Biochemist: The target is a bacterial transcriptional repressor, possibly a single domain of it: MSQALQKFETFLQGTNSRITSQKKEIAELIFKTKDHFEVEDFIEIVRKKHKTISRATLYRTIKQLLDAGLIQKIRTREGKIFYEQSSSQKQHAHIICNQCGELYELKNKKMDEFIQTYCDEIDFKPEYQSLHIYGLCKKCK

The starting minibinder is: MSLYEKLSPRQRRVYEAFREMERRGLGRGDPRFEKIRELLEEAWREDEEDMADYALQKAEAYIDAWRRRQ

Folding the sequences together gives this model.
């Protein structure tokens, strides 16, 4: 059982919910996804393997993972919704084009070091972070 | 709070336009229209905002395409 899956189970127990085999399978597939995903693309993949899992179950499980802080939601200006893990990789910055909806990931060690230094100065222990930058990509500007 | 009350003004306009098309029979027999109708019914049955958002994005595209053909 992964550390993320154990955290999910603990969260559900704290809300008087139990992890089912379907929720476990959904969560494990999400935790194996390294990049962001759109929910309807993910649903298509899951339901090919597990035809009995309803769309409603998938949306509810995603909501529970959001509430547990294990994934985060990224909404573009065009209304597209992406999800990704709130992993210990707290450097995930997203750059989103408001016109075409294309999503780019920004990883930068200097930015990460700056953020960590500031957190240390105020005696704050960061657990995760989220940065979203909206604008126009090269093709849309 | 009902699902309708949770919708944005844009989403409400799309929802009402789609329901008006349904009442007038404008999409009858079109598999694309019927699929959108089913998605909307599922979203309301489950009271899920994100399911409604997806269905309404599809409804908006359908309505826009239909209007261009008129």
């Amino acid at each position: 059982m992964s550390q993320a899956l154990q955290k999910f189970e603990t969260f559900l127990q704290g809300t008087n919910s139990r992890i089912t085999s379907q929720k476990k399978e959904i969560a494990e597939l999400i935790f194996k996804t390294k990049d962001h995903f759109e929910v309807e693309d993910f649903i298509e993949i899951v339901r090919k393997k597990h035809k009995t899992i309803s769309r409603a179950t998938l949306y509810r499980t995603i909501k529970q993972l959001l509430d547990a802080g294990l994934i985060q939601k990224i909404r573009t200006r065009e209304g597209k919704i992406f999800y990704e893990q709130s992993s210990s990789q707290k450097q995930h910055a997203h750059i989103i084009c408001n016109q075409c909806g294309e999503l780019y990931e920004l990883k930068n060690k200097k930015m990460d070091e700056f953020i960590q230094t500031y957190c240390d100065e105020i005696d704050f222990k960061p657990e995760y972070q989220s940065l979203h930058i909206y604008g126009l990509c090269k093709k849309c500007k | 709070m009902s699902l309708y009350e949770k919708l944005s003004p844009r989403q409400r306009r799309v929802y009402e336009a789609f329901r008006e098309m349904e009442r007038r029979g404008l999409g009858r027999g079109d598999p694309r229209f019927e699929k959108i109708r089913e998605l909307l019914e599922e979203a309301w049955r489950e009271d899920e905002e994100d399911m409604a958002d997806y269905a309404l994005q599809k409804a908006e595209a359908y309505i826009d395409a239909w209007r261009r053909r008129q």

Structural biologist: Every structure and effect here is computed, from comparisons of predicted interfaces, rather than measured.

Biochemist: What do E48L and K58E do to the starting design?

Structural biologist: They are expected to enhance affinity greatly, making this mutant the incumbent. In the binder's loop before helix 3, Glu48 forms a salt bridge with the target's Arg60. Leu48 instead packs against Ala56, Tyr59 and Arg60 on that target helix. Position 58, in helix 3, makes no lasting contact either way, so covering this partly nonpolar patch is the likelier cause.

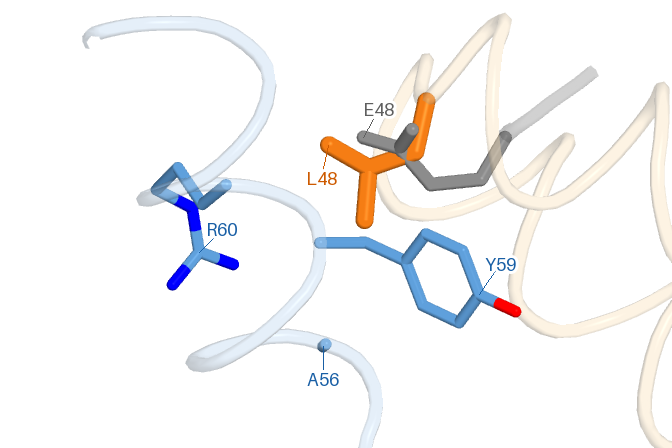
E48L beside the target's Ala56, Tyr59 and Arg60, with the old side chain gray, the new one orange and target residues blue. In every panel, a dashed line is a polar contact in that particular model; the text goes by what most predictions agree on, which may be fewer bonds.

Biochemist: What about D50F, Y54W and Q57A, all in helix 3?

Structural biologist: The complex is predicted to be strongly destabilized. Phe50 and Trp54 find broader packing, but the binder shifts. Asp50's salt bridge to the target's Lys73 and hydrogen bond to Tyr83 disappear, as does Gln57's hydrogen bond to the backbone of target Ile81. Extra bulk apparently cannot replace these polar links.

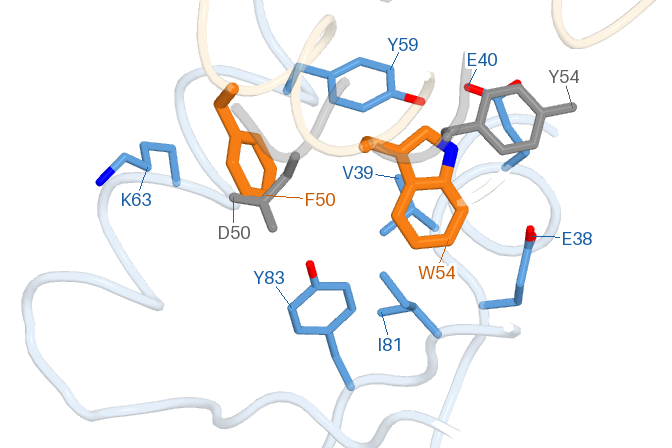
D50F and Y54W among target residues including Glu40, Tyr59, Ile81 and Tyr83.

Biochemist: And Q11L in helix 1 with K35R in helix 2?

Structural biologist: This pair is expected to enhance affinity and becomes the incumbent. Gln11 only grazes the target's Arg75, and Lys35 sits near the like-charged target Arg55; neither replacement holds a steady contact. Elsewhere, binder Gln57 switches its hydrogen bond to the backbone of target Gly79. The contacts offer no clear explanation.

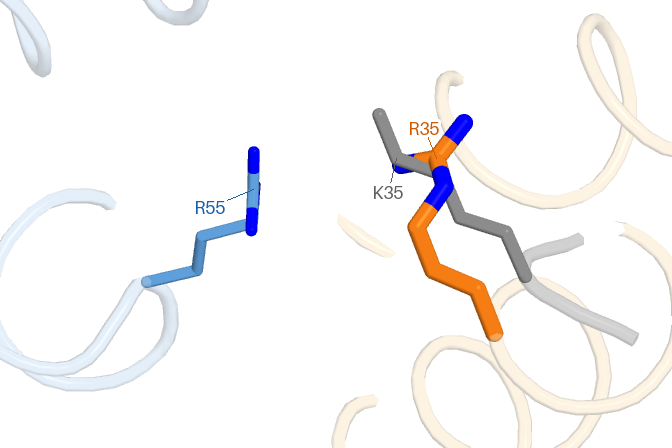
K35R near the target's Arg55.

Biochemist: How do R19E and Q57K fare?

Structural biologist: They are predicted to destabilize the complex, so the incumbent stays. Position 19, in helix 1, has no stable contact before or after, and Lys57 keeps the bond to target Gly79. However, binder Asp53 loses its salt bridge to target Arg75, perhaps disturbed by the new positive charge one turn away.

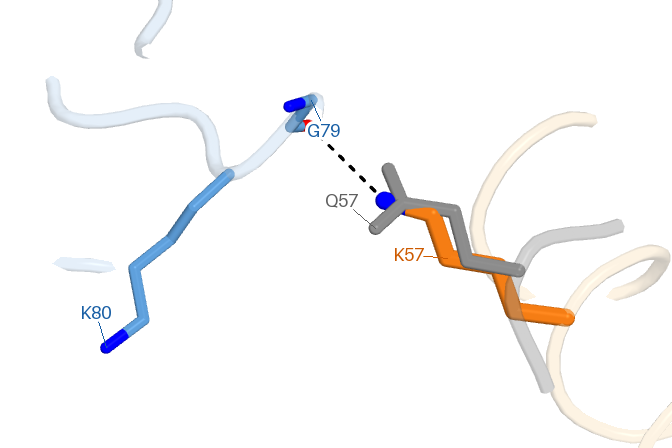
Q57K beside the target's Gly79 and Lys80.

Biochemist: What happens with R10K, E46A and L48Y?

Structural biologist: A large reduction in affinity is expected, and the binder cannot be placed reliably. Arg10, in helix 1, only brushes the target's Glu78, but Glu46, in helix 2, and Leu48 both engage target Ala56 and Arg60. Altering those two together is the more plausible cause.

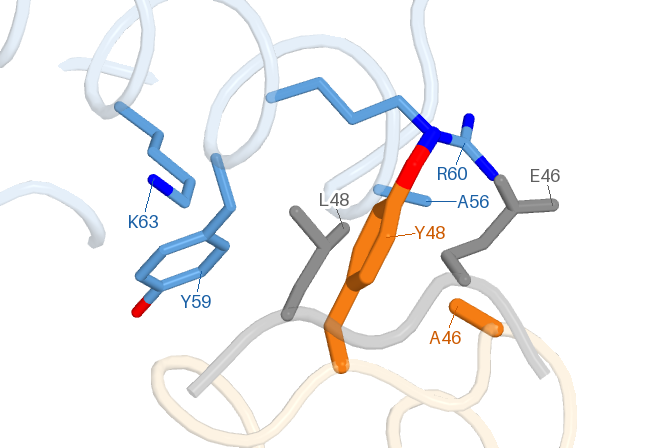
L48Y and E46A with the target's Ala56, Tyr59, Arg60 and Lys63.

Biochemist: Suppose helix 2 takes R35D and E46Q.

Structural biologist: That is predicted to destabilize the complex severely, with no trustworthy binding arrangement. Arg35 has no regular partner in the incumbent, while Glu46 rests on the target's Ala56 and makes a backbone hydrogen bond with Arg60. Glutamine keeps the shape without the charge, which may matter near that arginine, though Asp35 could also be responsible.

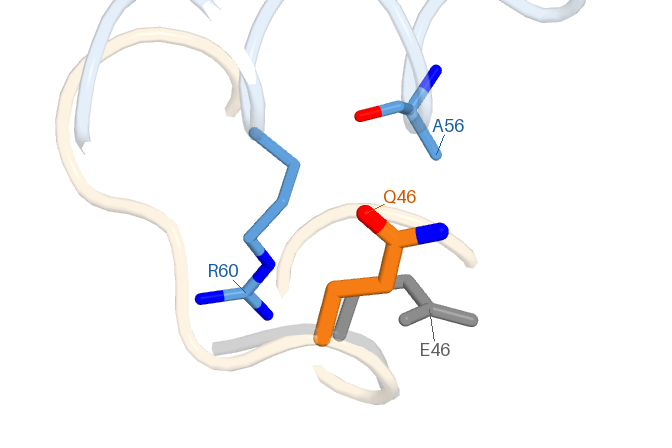
E46Q overlaid on the incumbent's pose, near the target's Ala56 and Arg60.

Biochemist: What about L48I with D50N?

Structural biologist: Expected affinity falls sharply. Ile48, branched closer to its backbone, loses the target's Tyr59. Neutral Asn50 hydrogen-bonds to the backbone of that tyrosine and gives up target Lys73 and Tyr83, and the binder shifts. Both shape and charge may matter here.

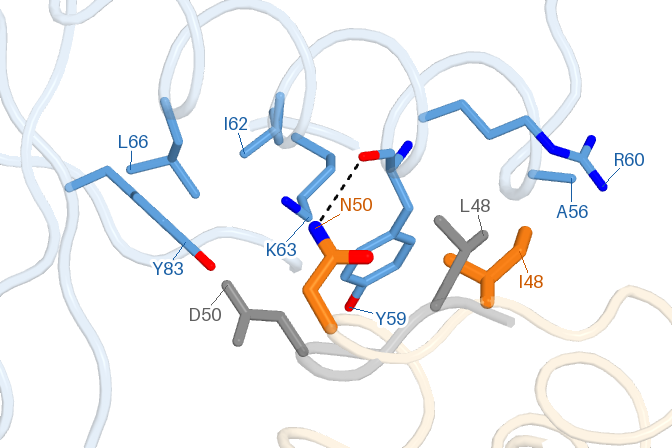
D50N and L48I with target residues including Ala56, Tyr59, Arg60 and Tyr83.

Biochemist: How about L26E, L39I and D64E?

Structural biologist: They are predicted to stabilize the complex, and this mutant takes over as incumbent. In helix 2, Leu39 scarcely reaches the target's Arg55, whereas Ile39 packs against it, plausibly using the arginine's nonpolar stem. Binder Arg10 also gains a hydrogen bond to the backbone of target Glu78. Loop position 26 and helix 3 position 64 make no persistent contact, though their contribution cannot be excluded.

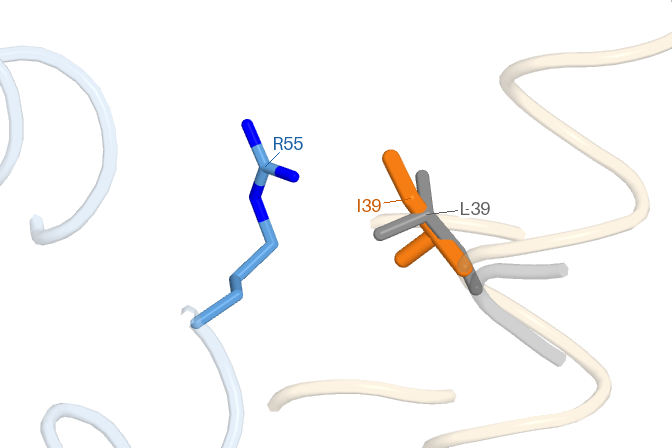
L39I beside the target's Arg55.

Biochemist: What do R35F and D53N do?

Structural biologist: They are expected to reduce affinity. In this incumbent, Arg35 forms a salt bridge with the target's Glu40, and Asp53, in helix 3, forms one with target Arg75 while packing against Ile81. Phe35 leans on target Arg55 instead, and Asn53 hardly meets Arg75. Losing both charge pairs probably outweighs the new packing.

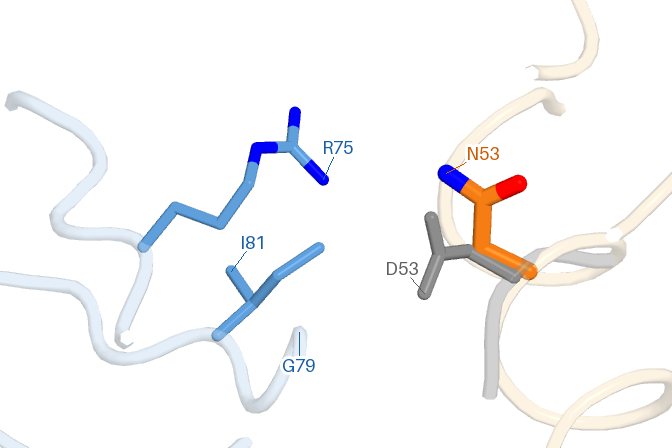
D53N near the target's Arg75, Gly79 and Ile81.

Biochemist: And E46F, D53V and Y54H?

Structural biologist: The prediction is a less stable complex. His54 adds a hydrogen bond to the target's Glu40, against which Tyr54 only packs. But Phe46 and Val53, though they touch target Ala56 and Ile81 respectively, forfeit the salt bridges to Arg60 and Arg75. Those arginines seem to prefer acidic partners.

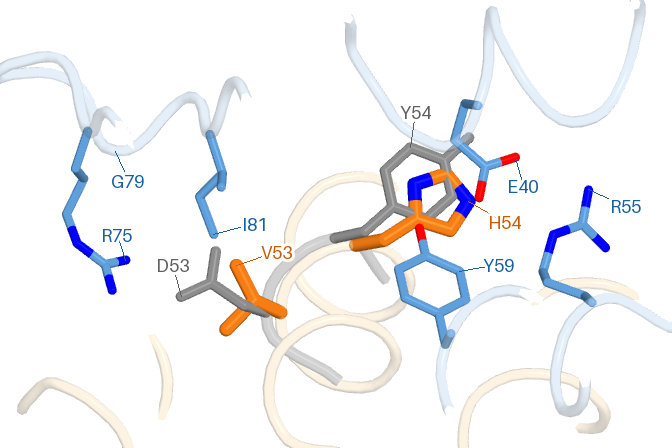
Y54H and D53V with target residues including Glu40, Arg75 and Ile81.

Biochemist: What follows from E46H and Y54R?

Structural biologist: Affinity is expected to drop steeply, and no dependable pose emerges. The changes remove the acid facing the target's Arg60 and the ring lying against its Glu40. Arg54 could in principle pair with that glutamate, but nothing suggests it compensates.

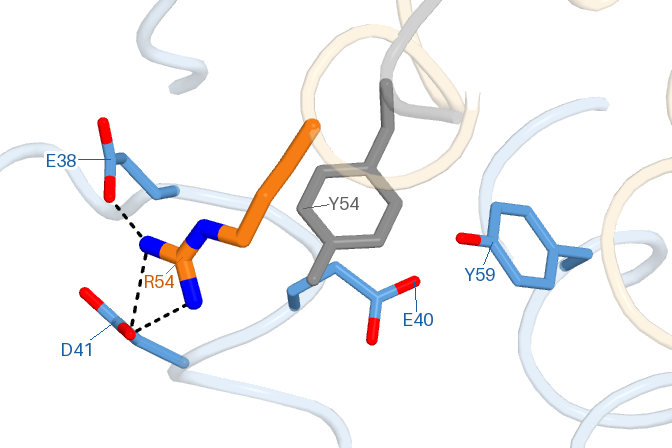
Y54R near the target's Glu38, Glu40, Asp41 and Tyr59.

Biochemist: What about M51I and Q57E in helix 3?

Structural biologist: Heavy destabilization is predicted, leaving the binder's placement uncertain. Flexible Met51 fits against the target's Arg55, Ala56 and Tyr59, which a shorter, branched isoleucine may not manage. Glutamate also lacks the amide with which Gln57 can donate a hydrogen bond to the backbone of target Gly79.

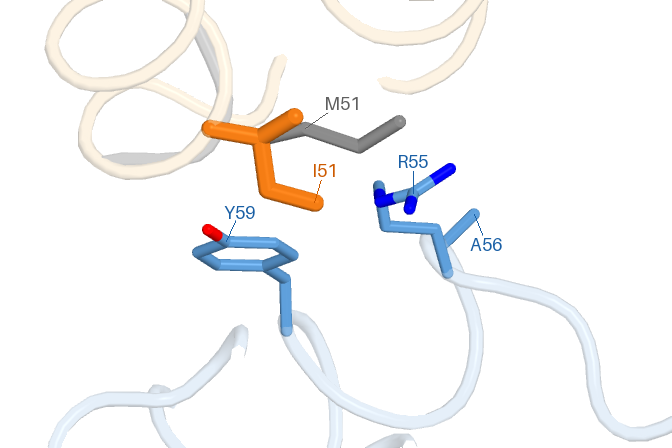
M51I overlaid on the incumbent's pose, with the target's Arg55, Ala56 and Tyr59.

Biochemist: How do R35Q, L48M and D53E compare with the incumbent?

Structural biologist: They are expected to reduce affinity greatly. Met48 keeps leucine's partners and Glu53 still pairs with the target's Arg75. However, Gln35 loses the bridge to target Glu40, position 53 leaves target Ile81, and binder Met51 leaves target Ala56. These losses may add up, but do not obviously explain so large an effect.

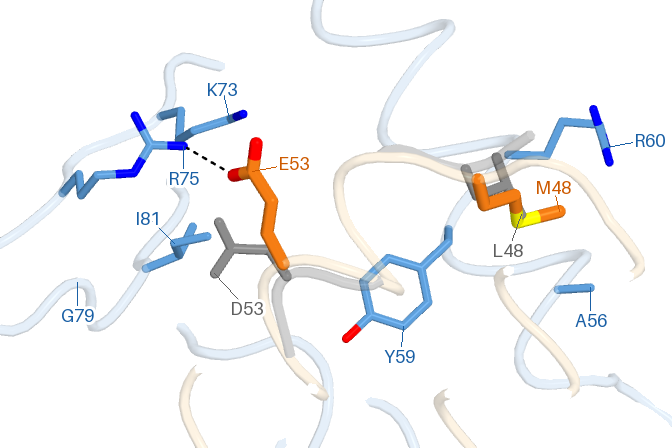
L48M and D53E with target residues including Ala56, Tyr59, Arg60, Arg75 and Ile81.

Biochemist: And two tyrosines, L48Y and D50Y?

Structural biologist: Together they are predicted to destabilize the complex markedly. Tyr48 misses the target's Ala56. Tyr50 still hydrogen-bonds to target Tyr83 and reaches Lys63 and Leu66, but loses Lys73 and Ile81. The binder shifts, suggesting that the rings do not fit the original arrangement.

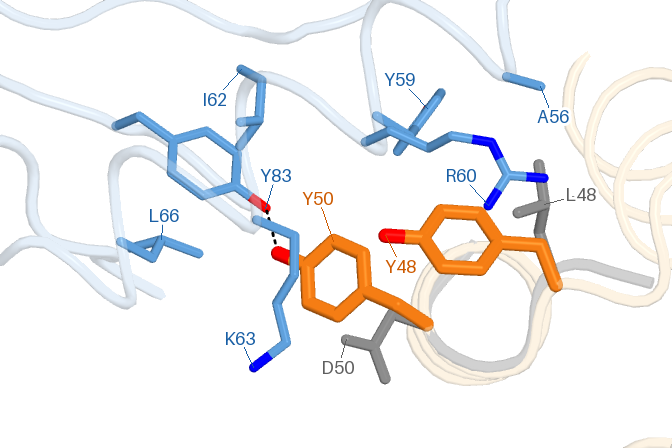
D50Y and L48Y, with the incumbent overlaid on the mutant's pose, near target residues including Tyr59, Lys63, Leu66 and Tyr83.

Biochemist: What happens with R10Y and E46K?

Structural biologist: Expected affinity is much reduced, and the binder adopts a different pose. Arg10's bond to the backbone of target Glu78 and Glu46's bridge to target Arg60 both vanish, with no lasting contact from either replacement. Repulsion between Lys46 and that arginine is a reasonable suspect.

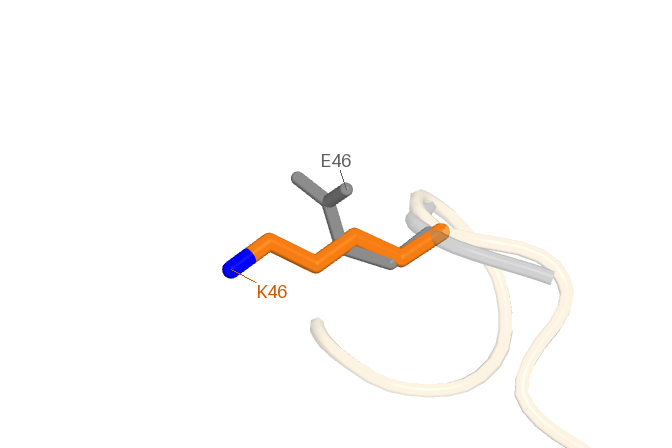
E46K, with the incumbent overlaid on the mutant's pose and no target residue near enough to draw.

Biochemist: What about Y54L and Q57H?

Structural biologist: The complex is predicted to lose much of its stability. Leu54 still meets the target's Glu40 and adds Tyr59. His57 moves the hydrogen bond from the backbone of target Gly79 to that of Glu78, while binder Arg10 loses its own bond there. With so much contact retained, the size of the effect is unexplained.

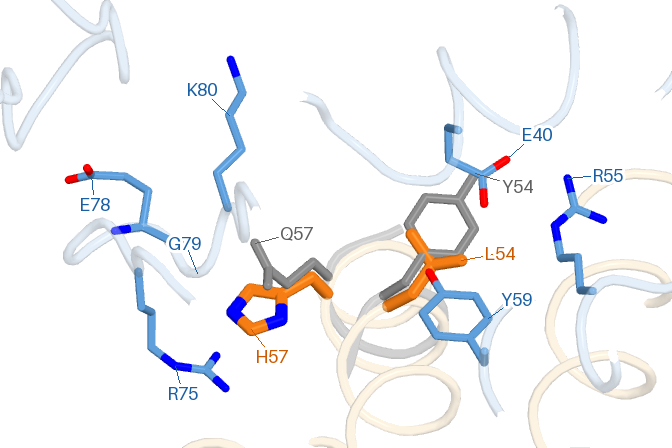
Q57H and Y54L with target residues including Glu40, Tyr59, Glu78 and Gly79.

Biochemist: How do D50P and Y54D fare?

Structural biologist: They are expected to reduce affinity drastically, and no convincing pose is found. Proline cannot reproduce Asp50's polar links to the target's Lys73 and Tyr83, and Asp54 would put a negative charge where a ring rests on target Glu40. Either could be enough.

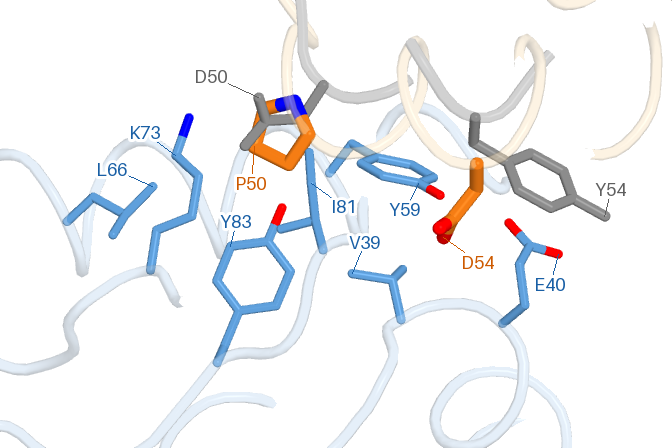
D50P and Y54D overlaid on the incumbent's pose, with target residues including Glu40, Tyr59, Lys73 and Tyr83.

Biochemist: And R35D, M51Q and D53E?

Structural biologist: Strong destabilization is predicted, without a reliable placement. Asp35 would face the target's Glu40 with a like charge, and Gln51 would make the packing against target Ala56 and Tyr59 more polar. Glu53 keeps the charge that suits target Arg75, but its longer side chain may fit less well.

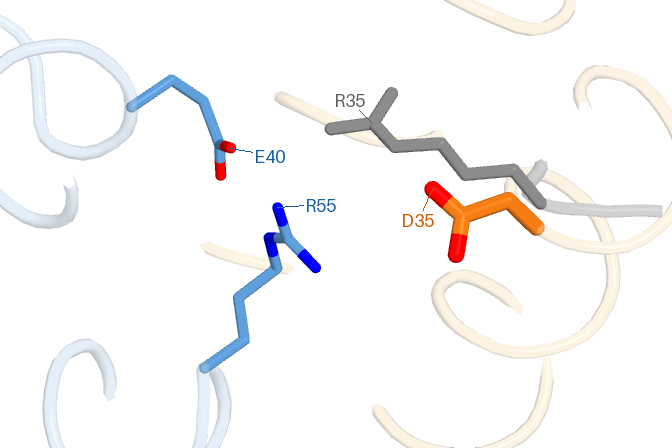
R35D overlaid on the incumbent's pose, near the target's Glu40 and Arg55.

Biochemist: What do R35K and M51K do?

Structural biologist: A major loss of affinity is expected, and the pose is unresolved. Lys35 retains the positive charge and appears in earlier, well-placed designs. Suspicion therefore falls on Lys51, which would bring a charge into methionine's nonpolar contact, right beside the target's Arg55.

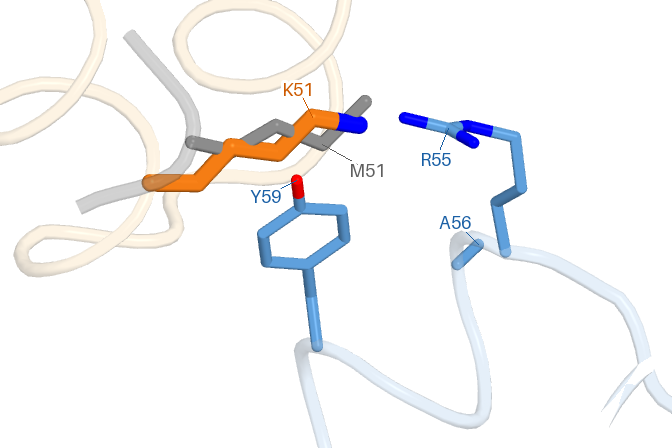
M51K with the target's Arg55, Ala56 and Tyr59.

Biochemist: Which design comes out best overall?

Structural biologist: The incumbent carrying E48L, K58E, Q11L, K35R, L26E, L39I and D64E. Its interface is confidently modelled, and its expected affinity is far above that of the start.

Its sequence is: MSLYEKLSPRLRRVYEAFREMERRGEGRGDPRFERIREILEEAWREDLEDMADYALQEAEAYIEAWRRRQ

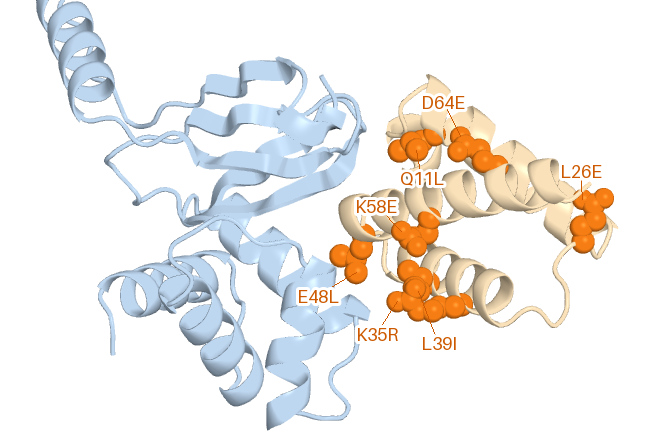
The whole final complex, with the target pale blue, the binder pale orange and side chains that differ from the start as orange spheres.

Biochemist: So what does this target want from a binder?

Structural biologist: The predictions favor a nonpolar center surrounded by matched charges. The binder's Leu48 and Met51 cover the target's Ala56 and Tyr59, with binder Ile39 against target Arg55 and binder Glu42 against target Ala56. Acids at binder positions 46, 50 and 53 meet the target's Arg60, Lys73 and Arg75, and Asp50 also bonds to target Tyr83. The binder's Arg35 and Tyr54 attend to target Glu40, while its Arg10 and Gln57 hydrogen-bond to the target backbone at Glu78 and Gly79.

They disfavor removing those acids, placing large rings at 48 or 50, putting polar side chains at 51, and swapping Tyr54 or Gln57 for charged residues. Even mutants with conservative changes at the center fare poorly. Since every mutant combines changes, each single-position preference remains an inference.